# Design review: a minibinder against a bacterial response regulator

The binder covered a surface of a bacterial response regulator where an exposed loop runs into a helix, beside a short strand and a second loop. That surface offers aromatic and aliphatic side chains for packing, and backbone groups for hydrogen bonding.

Target sequence: MCRRVSYLPARSSDADVEKQNLLLVDDEDNILHSLKRILRKESFNIFTCHSAMEAFDLMALHNVQVIVSDQRMPEMSGTEFFSRVKEMYPDTIRLVLSGYTDLRSITDAINHGSIHKFITKPWHDDNFRKEVIAAFWLYQQQSKRK

Starting binder sequence: SFLTEEQLGKILKEFLLGHARANGIDDKDVAKNFPDEEIKKMAKNLGMSPSDIRKLLRAEFGIPSEEEENQ

Predicted structure:
Amino acid sequence: MCRRVSYLPARSSDADVEKQNLLLVDDEDNILHSLKRILRKESFNIFTCHSAMEAFDLMALHNVQVIVSDQRMPEMSGTEFFSRVKEMYPDTIRLVLSGYTDLRSITDAINHGSIHKFITKPWHDDNFRKEVIAAFWLYQQQSKRK
Amino acid sequence: SFLTEEQLGKILKEFLLGHARANGIDDKDVAKNFPDEEIKKMAKNLGMSPSDIRKLLRAEFGIPSEEEENQ
Repeated sequence: MCRRVSYLPARSSDADVEKQNLLLVDDEDNILHSLKRILRKESFNIFTCHSAMEAFDLMALHNVQVIVSDQRMPEMSGTEFFSRVKEMYPDTIRLVLSGYTDLRSITDAINHGSIHKFITKPWHDDNFRKEVIAAFWLYQQQSKRK
Repeated sequence: SFLTEEQLGKILKEFLLGHARANGIDDKDVAKNFPDEEIKKMAKNLGMSPSDIRKLLRAEFGIPSEEEENQ
């Protein structure tokens, strides 16, 4: 389930600092719905999809600044996905949604720099919102470093 | 993996804070009593002892380890 929020050219624009393009990746619709609901009063452009393949399709069409991906997905885990995102889109901020059974995968991903941060499951709505807002701030600070 | 004890401690702290927030526990109160059940889950997942997990968490929360280790 992929949604386009705005009409954009095939390539991202470096000058488009005010667009806050968020991608949510999870194979469960009820999770995507819950995360979108938490963020609905924010000004984010929210894309959702169910798989790493759909995520890459969206990223080829849009300047995605922040991704939140579930760790547990069929075929490709969130940390495996983010390892590939790091190679292709190094400026994109990568947040993984993870439970305790994934602790080893999360520690490995942090050690390799494949993810920027994780958000625990279960989550608190206010904490999730704050982490996403902070991620957009981090993206902006990366572009300002000299 | 080359994760340092400090880095691992930070990860464990974030999981513990996440659990606390999901249960309505203030971040300030987490260091007062680490929940045994959550420590066991962390230990099992990482292949470490609960004592080692507590040691890492105490270090991350700034709690002196020597007074708790003298038994």

All structures and binding outcomes here came from computation, not experiment. The binder had 71 residues, so residues numbered up to 71 are the binder's, and those numbered 98 or above are the target's. Each trial mutated the best design so far, called the parent.

## The periphery and the target helix

Trial 1 made I63L, in a binder loop with no lasting contact with the target. Scoring it suggested essentially unchanged binding, and the parent was kept. Leucine made no lasting contact either, as might be expected of a conservative swap away from the interface.

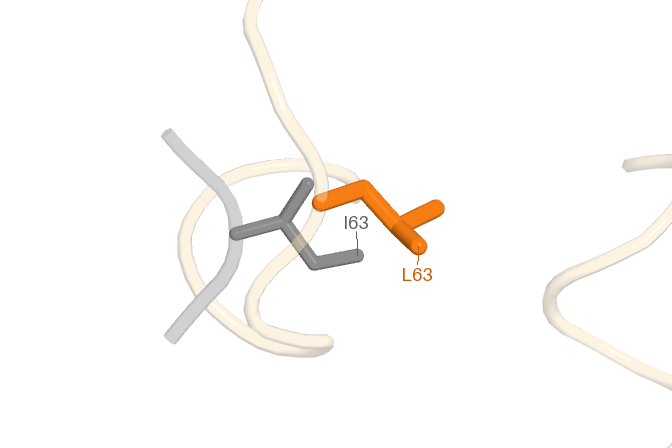
Close-up of I63L, with the old side chain gray and the new one orange; target residues, blue in these views, are too distant to appear. Dashes in these pictures mark polar contacts in a single prediction; the text counts only contacts that most of the models share.

Trial 2 made G18K/L46D. G18 had grazed T120 and P122, while L46 lay against L103 and hydrogen-bonded to R104 through its backbone. We would expect this variant to bind more weakly than the parent, and it was dropped. It had no reliable modelled pose. A carboxylate beside hydrophobic L103 may have been costly, though the lysine could also have contributed.

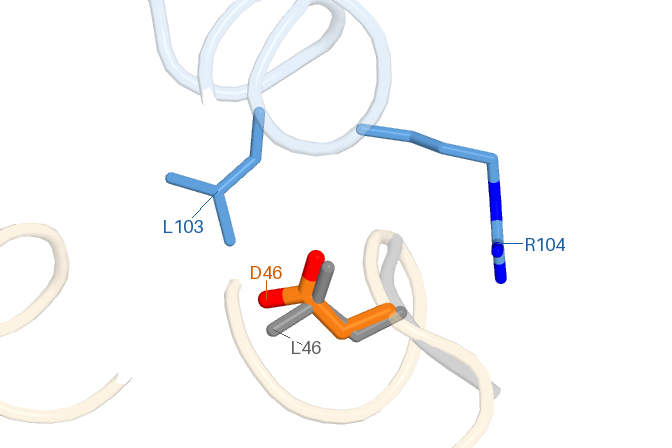
L46D laid onto the parent's pose, with target residues L103 and R104.

Trial 3 made L8R/L16V, replacing leucines in binder helix 1 that only brushed T107 and Y100, respectively. Relative to the parent, the pair weakened the predicted interaction and was discarded. The variant could not be placed with confidence. Such light contacts hardly explain this, but the leucines may have supported the binder's own fold.

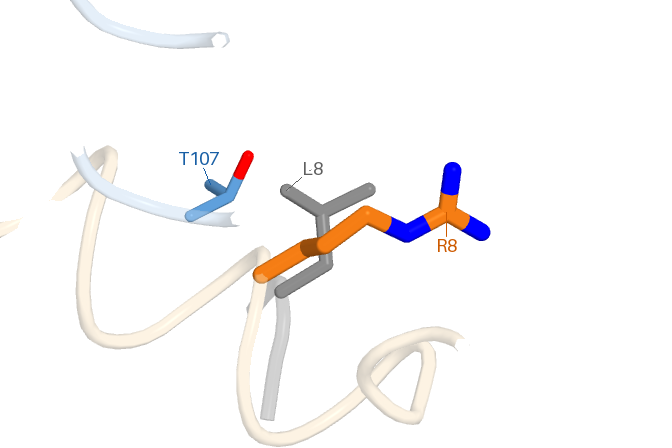
L8R with target residue T107.

## The patch around target F118

Trial 4 made I11S/G18M/N45M. I11 had nestled against T107, I110 and F118, and G18 sat at the edge of T120 and P122. N45, in binder helix 3, hydrogen-bonded to the backbone of Y100, T101, L103 and R104. Scoring suggested poorer binding, so the parent stayed. No dependable pose emerged. Serine offers little hydrophobic surface and methionine lacks asparagine's hydrogen-bonding amide, so either loss could have mattered.

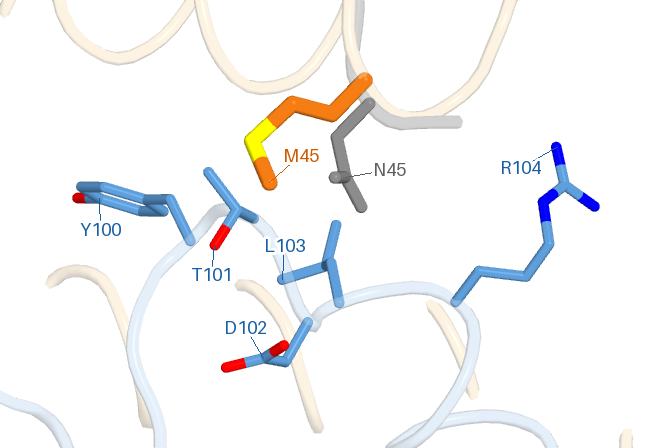
N45M laid onto the parent's pose, with target residues Y100 through R104.

Trial 5 made F2H/I11Y/E38L. F2 had skimmed N111, I11 occupied its hydrophobic patch, and E38 both hydrogen-bonded to Y100 and lay against it. We would expect weaker binding than the parent's, and the set was dropped. Its placement was uncertain. Tyrosine may have crowded the patch, and leucine could not reproduce the glutamate's hydrogen bond.

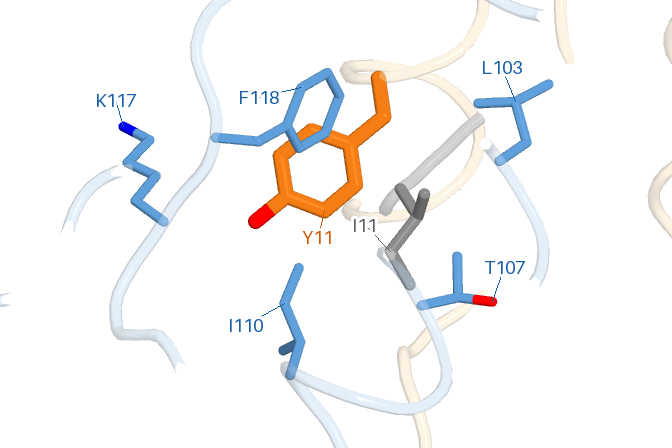
I11Y with target residues L103, T107, I110, K117 and F118.

Trial 6 made I11Y/E14Y, changing two helix 1 residues that both touched F118. Relative to the parent, this made the predicted interaction weaker, and neither mutation was kept. Again the model found no convincing arrangement. Two large rings one helical turn apart may have needed more room than the site offered.

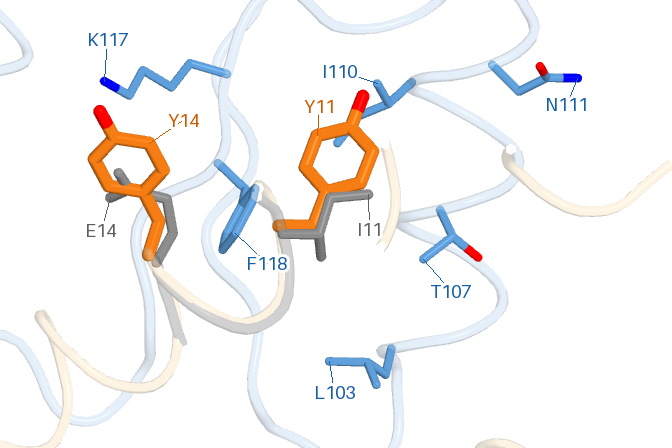
I11Y/E14Y laid onto the parent's pose, with target residues L103, T107, I110, N111, K117 and F118.

Trial 7 made I11T/R21M/M42R. I11 had contacted T107, I110 and F118, R21 hydrogen-bonded to N127, and M42 rested on Y100. Scoring suggested poorer binding, leaving the parent in place. No trustworthy pose was obtained. Threonine keeps isoleucine's branching but is smaller and more polar, which probably suited the patch less well. Losing the R21 hydrogen bond or putting a charge at position 42 could also have been responsible.

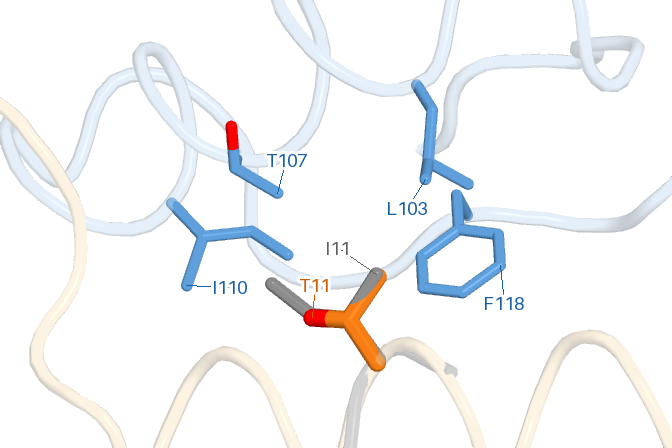
I11T laid onto the parent's pose, with target residues L103, T107, I110 and F118.

## Target Y100 and the edges of the site

Trial 8 made M42I alone, replacing the methionine that lay against Y100. We would expect binding on par with the parent's, and methionine was retained. Isoleucine touched both Y100 and L103. The position apparently accepted another aliphatic residue of similar size, although the added contact brought no clear benefit.

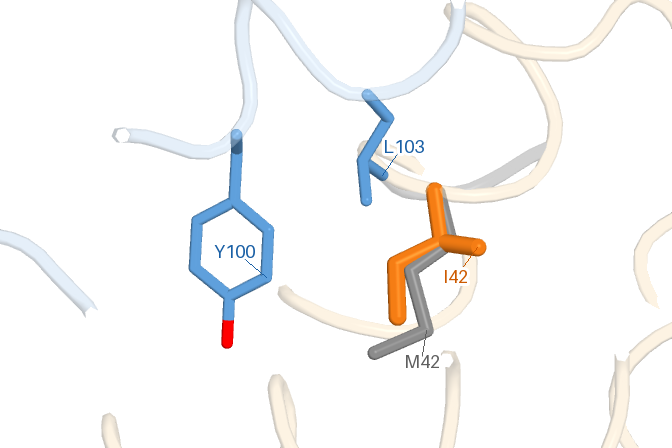
M42I with target residues Y100 and L103.

Trial 9 made E38D, shortening the acid that hydrogen-bonded to Y100 and leaned on it. Relative to the parent, this made the predicted interaction far stronger, and the variant became the new parent. D38 kept both kinds of contact. Elsewhere, H19 gained contact with T120, while F15 lost its backbone hydrogen bond to Y100 and N45 lost its bonds to the backbone of T101 and L103. These shifts do not readily explain so large a gain. The shorter, less flexible acid may have held the tyrosine at a better distance or at a lower cost in mobility.

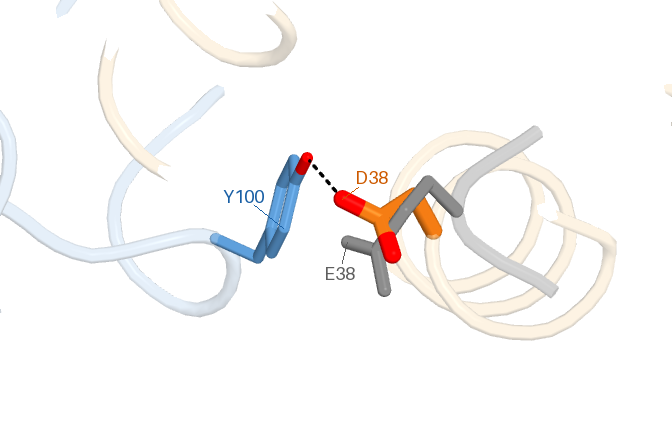
E38D with target residue Y100.

Trial 10 made F2N/F34L, both in binder loops. In this parent, the backbone of F2 hydrogen-bonded to N111, and F34 had no persistent target contact. Scoring suggested better binding, and both mutations were carried forward. N2 only grazed N111, and L34 stayed clear of the target. The contacts did not account for the improvement, which could have come from either mutation acting on the binder's own conformation.

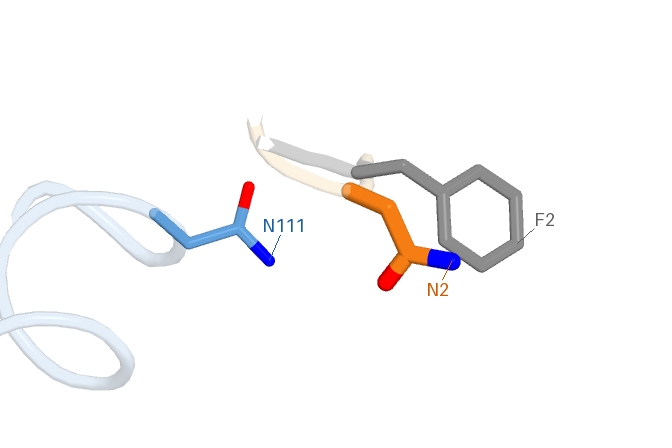
F2N with target residue N111.

## The target's loop backbone and strand

Trial 11 made G18M/N45S/E60Q. G18 had formed a backbone hydrogen bond to T120. N45 now bonded only to the backbone of Y100, while touching Y100 and T101, and E60 lay away from the interface. We would expect stronger binding than the parent's, and this variant took its place.

M18 lay across I119 and T120, and S45 hydrogen-bonded to the backbone of Y100, T101, L103 and R104. Q60 made no lasting contact. Elsewhere, F15 lost contact with I106, and E14 came close to the like-charged E131. A small hydroxyl side chain plausibly fitted the loop backbone well, while methionine covered surface that glycine could not reach, but neither was tested alone. G18M had also appeared in trial 4, so that setback was no verdict on methionine itself.

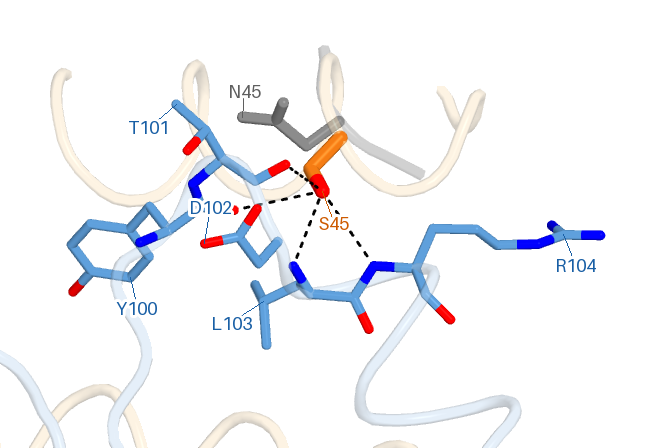
N45S with target residues Y100 through R104.

Trial 12 made N2Y/K41R/M42F. N2 had brushed N111, K41 lay along Y100, and M42 touched Y100 and L103. Relative to the parent, the set made the predicted interaction far weaker and was rejected. Each new residue kept its predecessor's partners, but H19 lost T120, and S45 lost both its packing and its hydrogen bond with T101. Extra bulk near Y100 may have displaced the binder. Phenylalanine was a plausible cause, given that the smaller isoleucine had been tolerated, but it was not isolated.

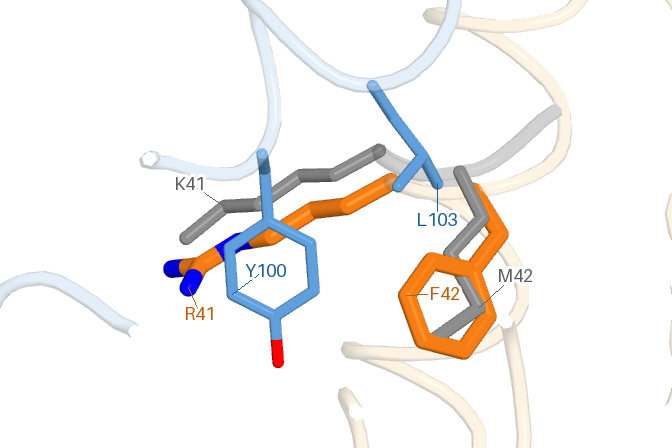
K41R/M42F with target residues Y100 and L103.

Trial 13 made H19R/S45V. H19 had rested on Y100 and T120, and S45 held its hydrogen bonds to the loop backbone. Scoring suggested poorer binding, and the parent stood. R19 kept the packing and added a hydrogen bond to the backbone of K121. V45 touched T101 and L103 but retained only a hydrogen bond from its own backbone to R104. Losing the hydroxyl probably outweighed any gain, consistent with the earlier result for the set containing nonpolar M45.

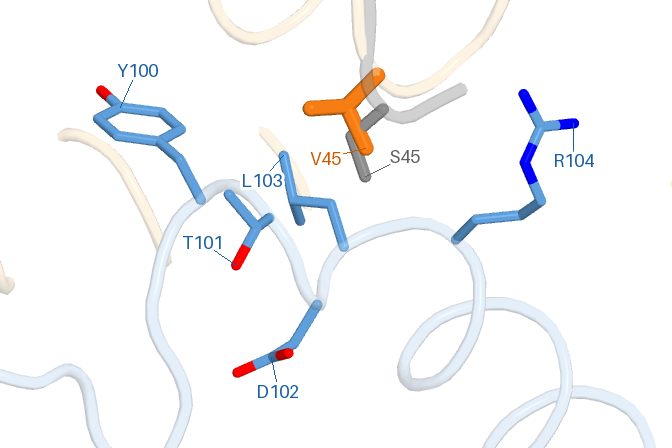
S45V with target residues Y100 through R104.

## Binder helix 1 and the centre of the site

Trial 14 made L16W, at a position only lightly in contact with Y100. We would expect weaker binding than the parent's, and leucine was kept. Tryptophan reached Y100 no better. Meanwhile H19 lost T120, A22 lost P122, L46 lost R104, and R21 approached the like-charged K130. The large ring seemed to shift the binder's helices without adding useful interface.

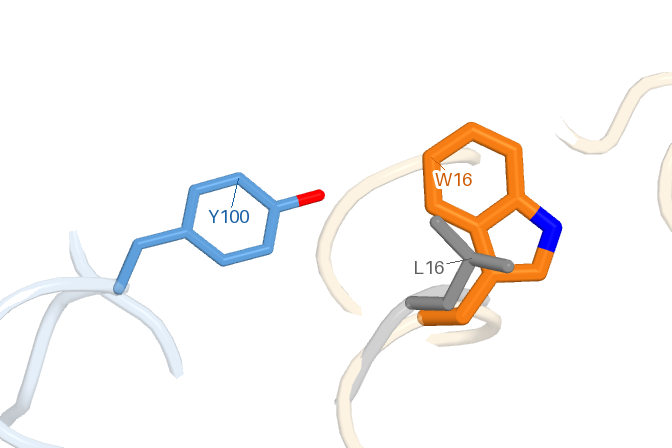
L16W with target residue Y100.

Trial 15 made E14D/F15H/K41S. E14 had formed a salt bridge with K117 and touched F118, with E131 nearby. F15 sat among S98, G99, Y100, L103, F118 and T120, and K41 flanked Y100. Relative to the parent, the predicted interaction became far weaker, and the set was dropped. The variant lacked a credible pose. A polar histidine in place of the central phenylalanine was the likeliest cause, although shortening the other two side chains could have cost the salt bridge and some cover for Y100.

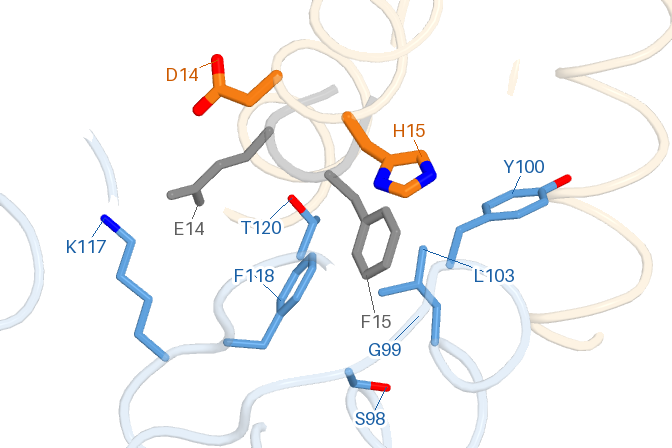
E14D/F15H with target residues S98, G99, Y100, L103, K117, F118 and T120.

Trial 16 made I11D/M18N/L46R. I11 had covered T107, I110 and F118, M18 covered I119 and T120, and L46 lay against L103 and R104. Scoring suggested far poorer binding, so the parent remained. No reliable placement was found. All three hydrophobic residues had become polar or charged, and R46 would have put a positive charge beside R104, so several penalties may have combined.

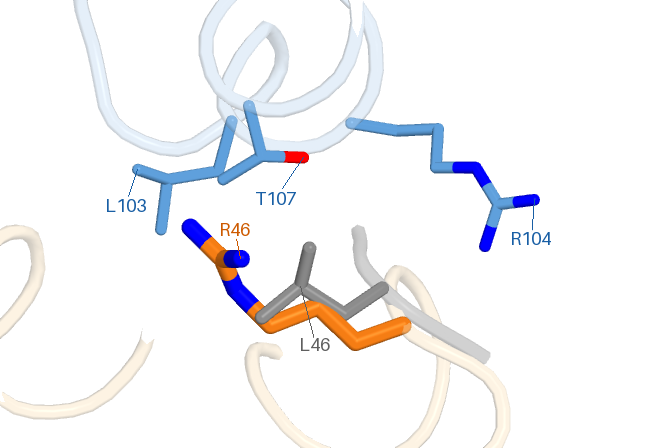
L46R laid onto the parent's pose, with target residues L103, R104 and T107.

## The resulting interface

The best design came from trial 11 and carried F2N/G18M/F34L/E38D/N45S/E60Q. It had a confidently modelled interface and was predicted to bind far better than the starting design.

Final binder sequence: SNLTEEQLGKILKEFLLMHARANGIDDKDVAKNLPDEDIKKMAKSLGMSPSDIRKLLRAQFGIPSEEEENQ

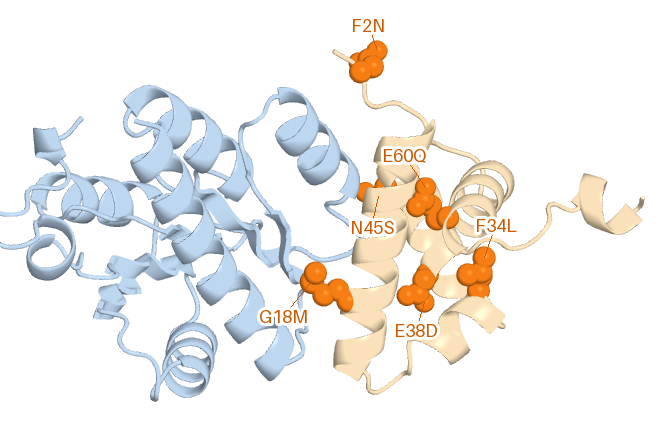
The whole final complex, with the target pale blue, the binder pale orange and the side chains that differ from the start shown as orange spheres.

## What this target wants

The predictions favored a hydrophobic centre: phenylalanine at binder position 15 between Y100, L103 and F118, isoleucine at 11 against T107, I110 and F118, and leucines at 12 and 46 against L103. Methionine at 18 extended this cover to I119 and T120, and E14 paired with K117 at the rim.

Around Y100, they favored a short acid at 38, the clearest single gain, and a medium-sized aliphatic residue at 42. The loop backbone from Y100 to R104 appeared best served by a small hydrogen-bonding side chain at 45, with serine in the best design.

The predictions argued against polar or charged replacements at 11, 15 and 46, tyrosine at 11, nonpolar residues at 45, and extra bulk at 16 or 42. Of these cautions, only the one on L16W came from a single mutation, and the others were inferred from combined changes.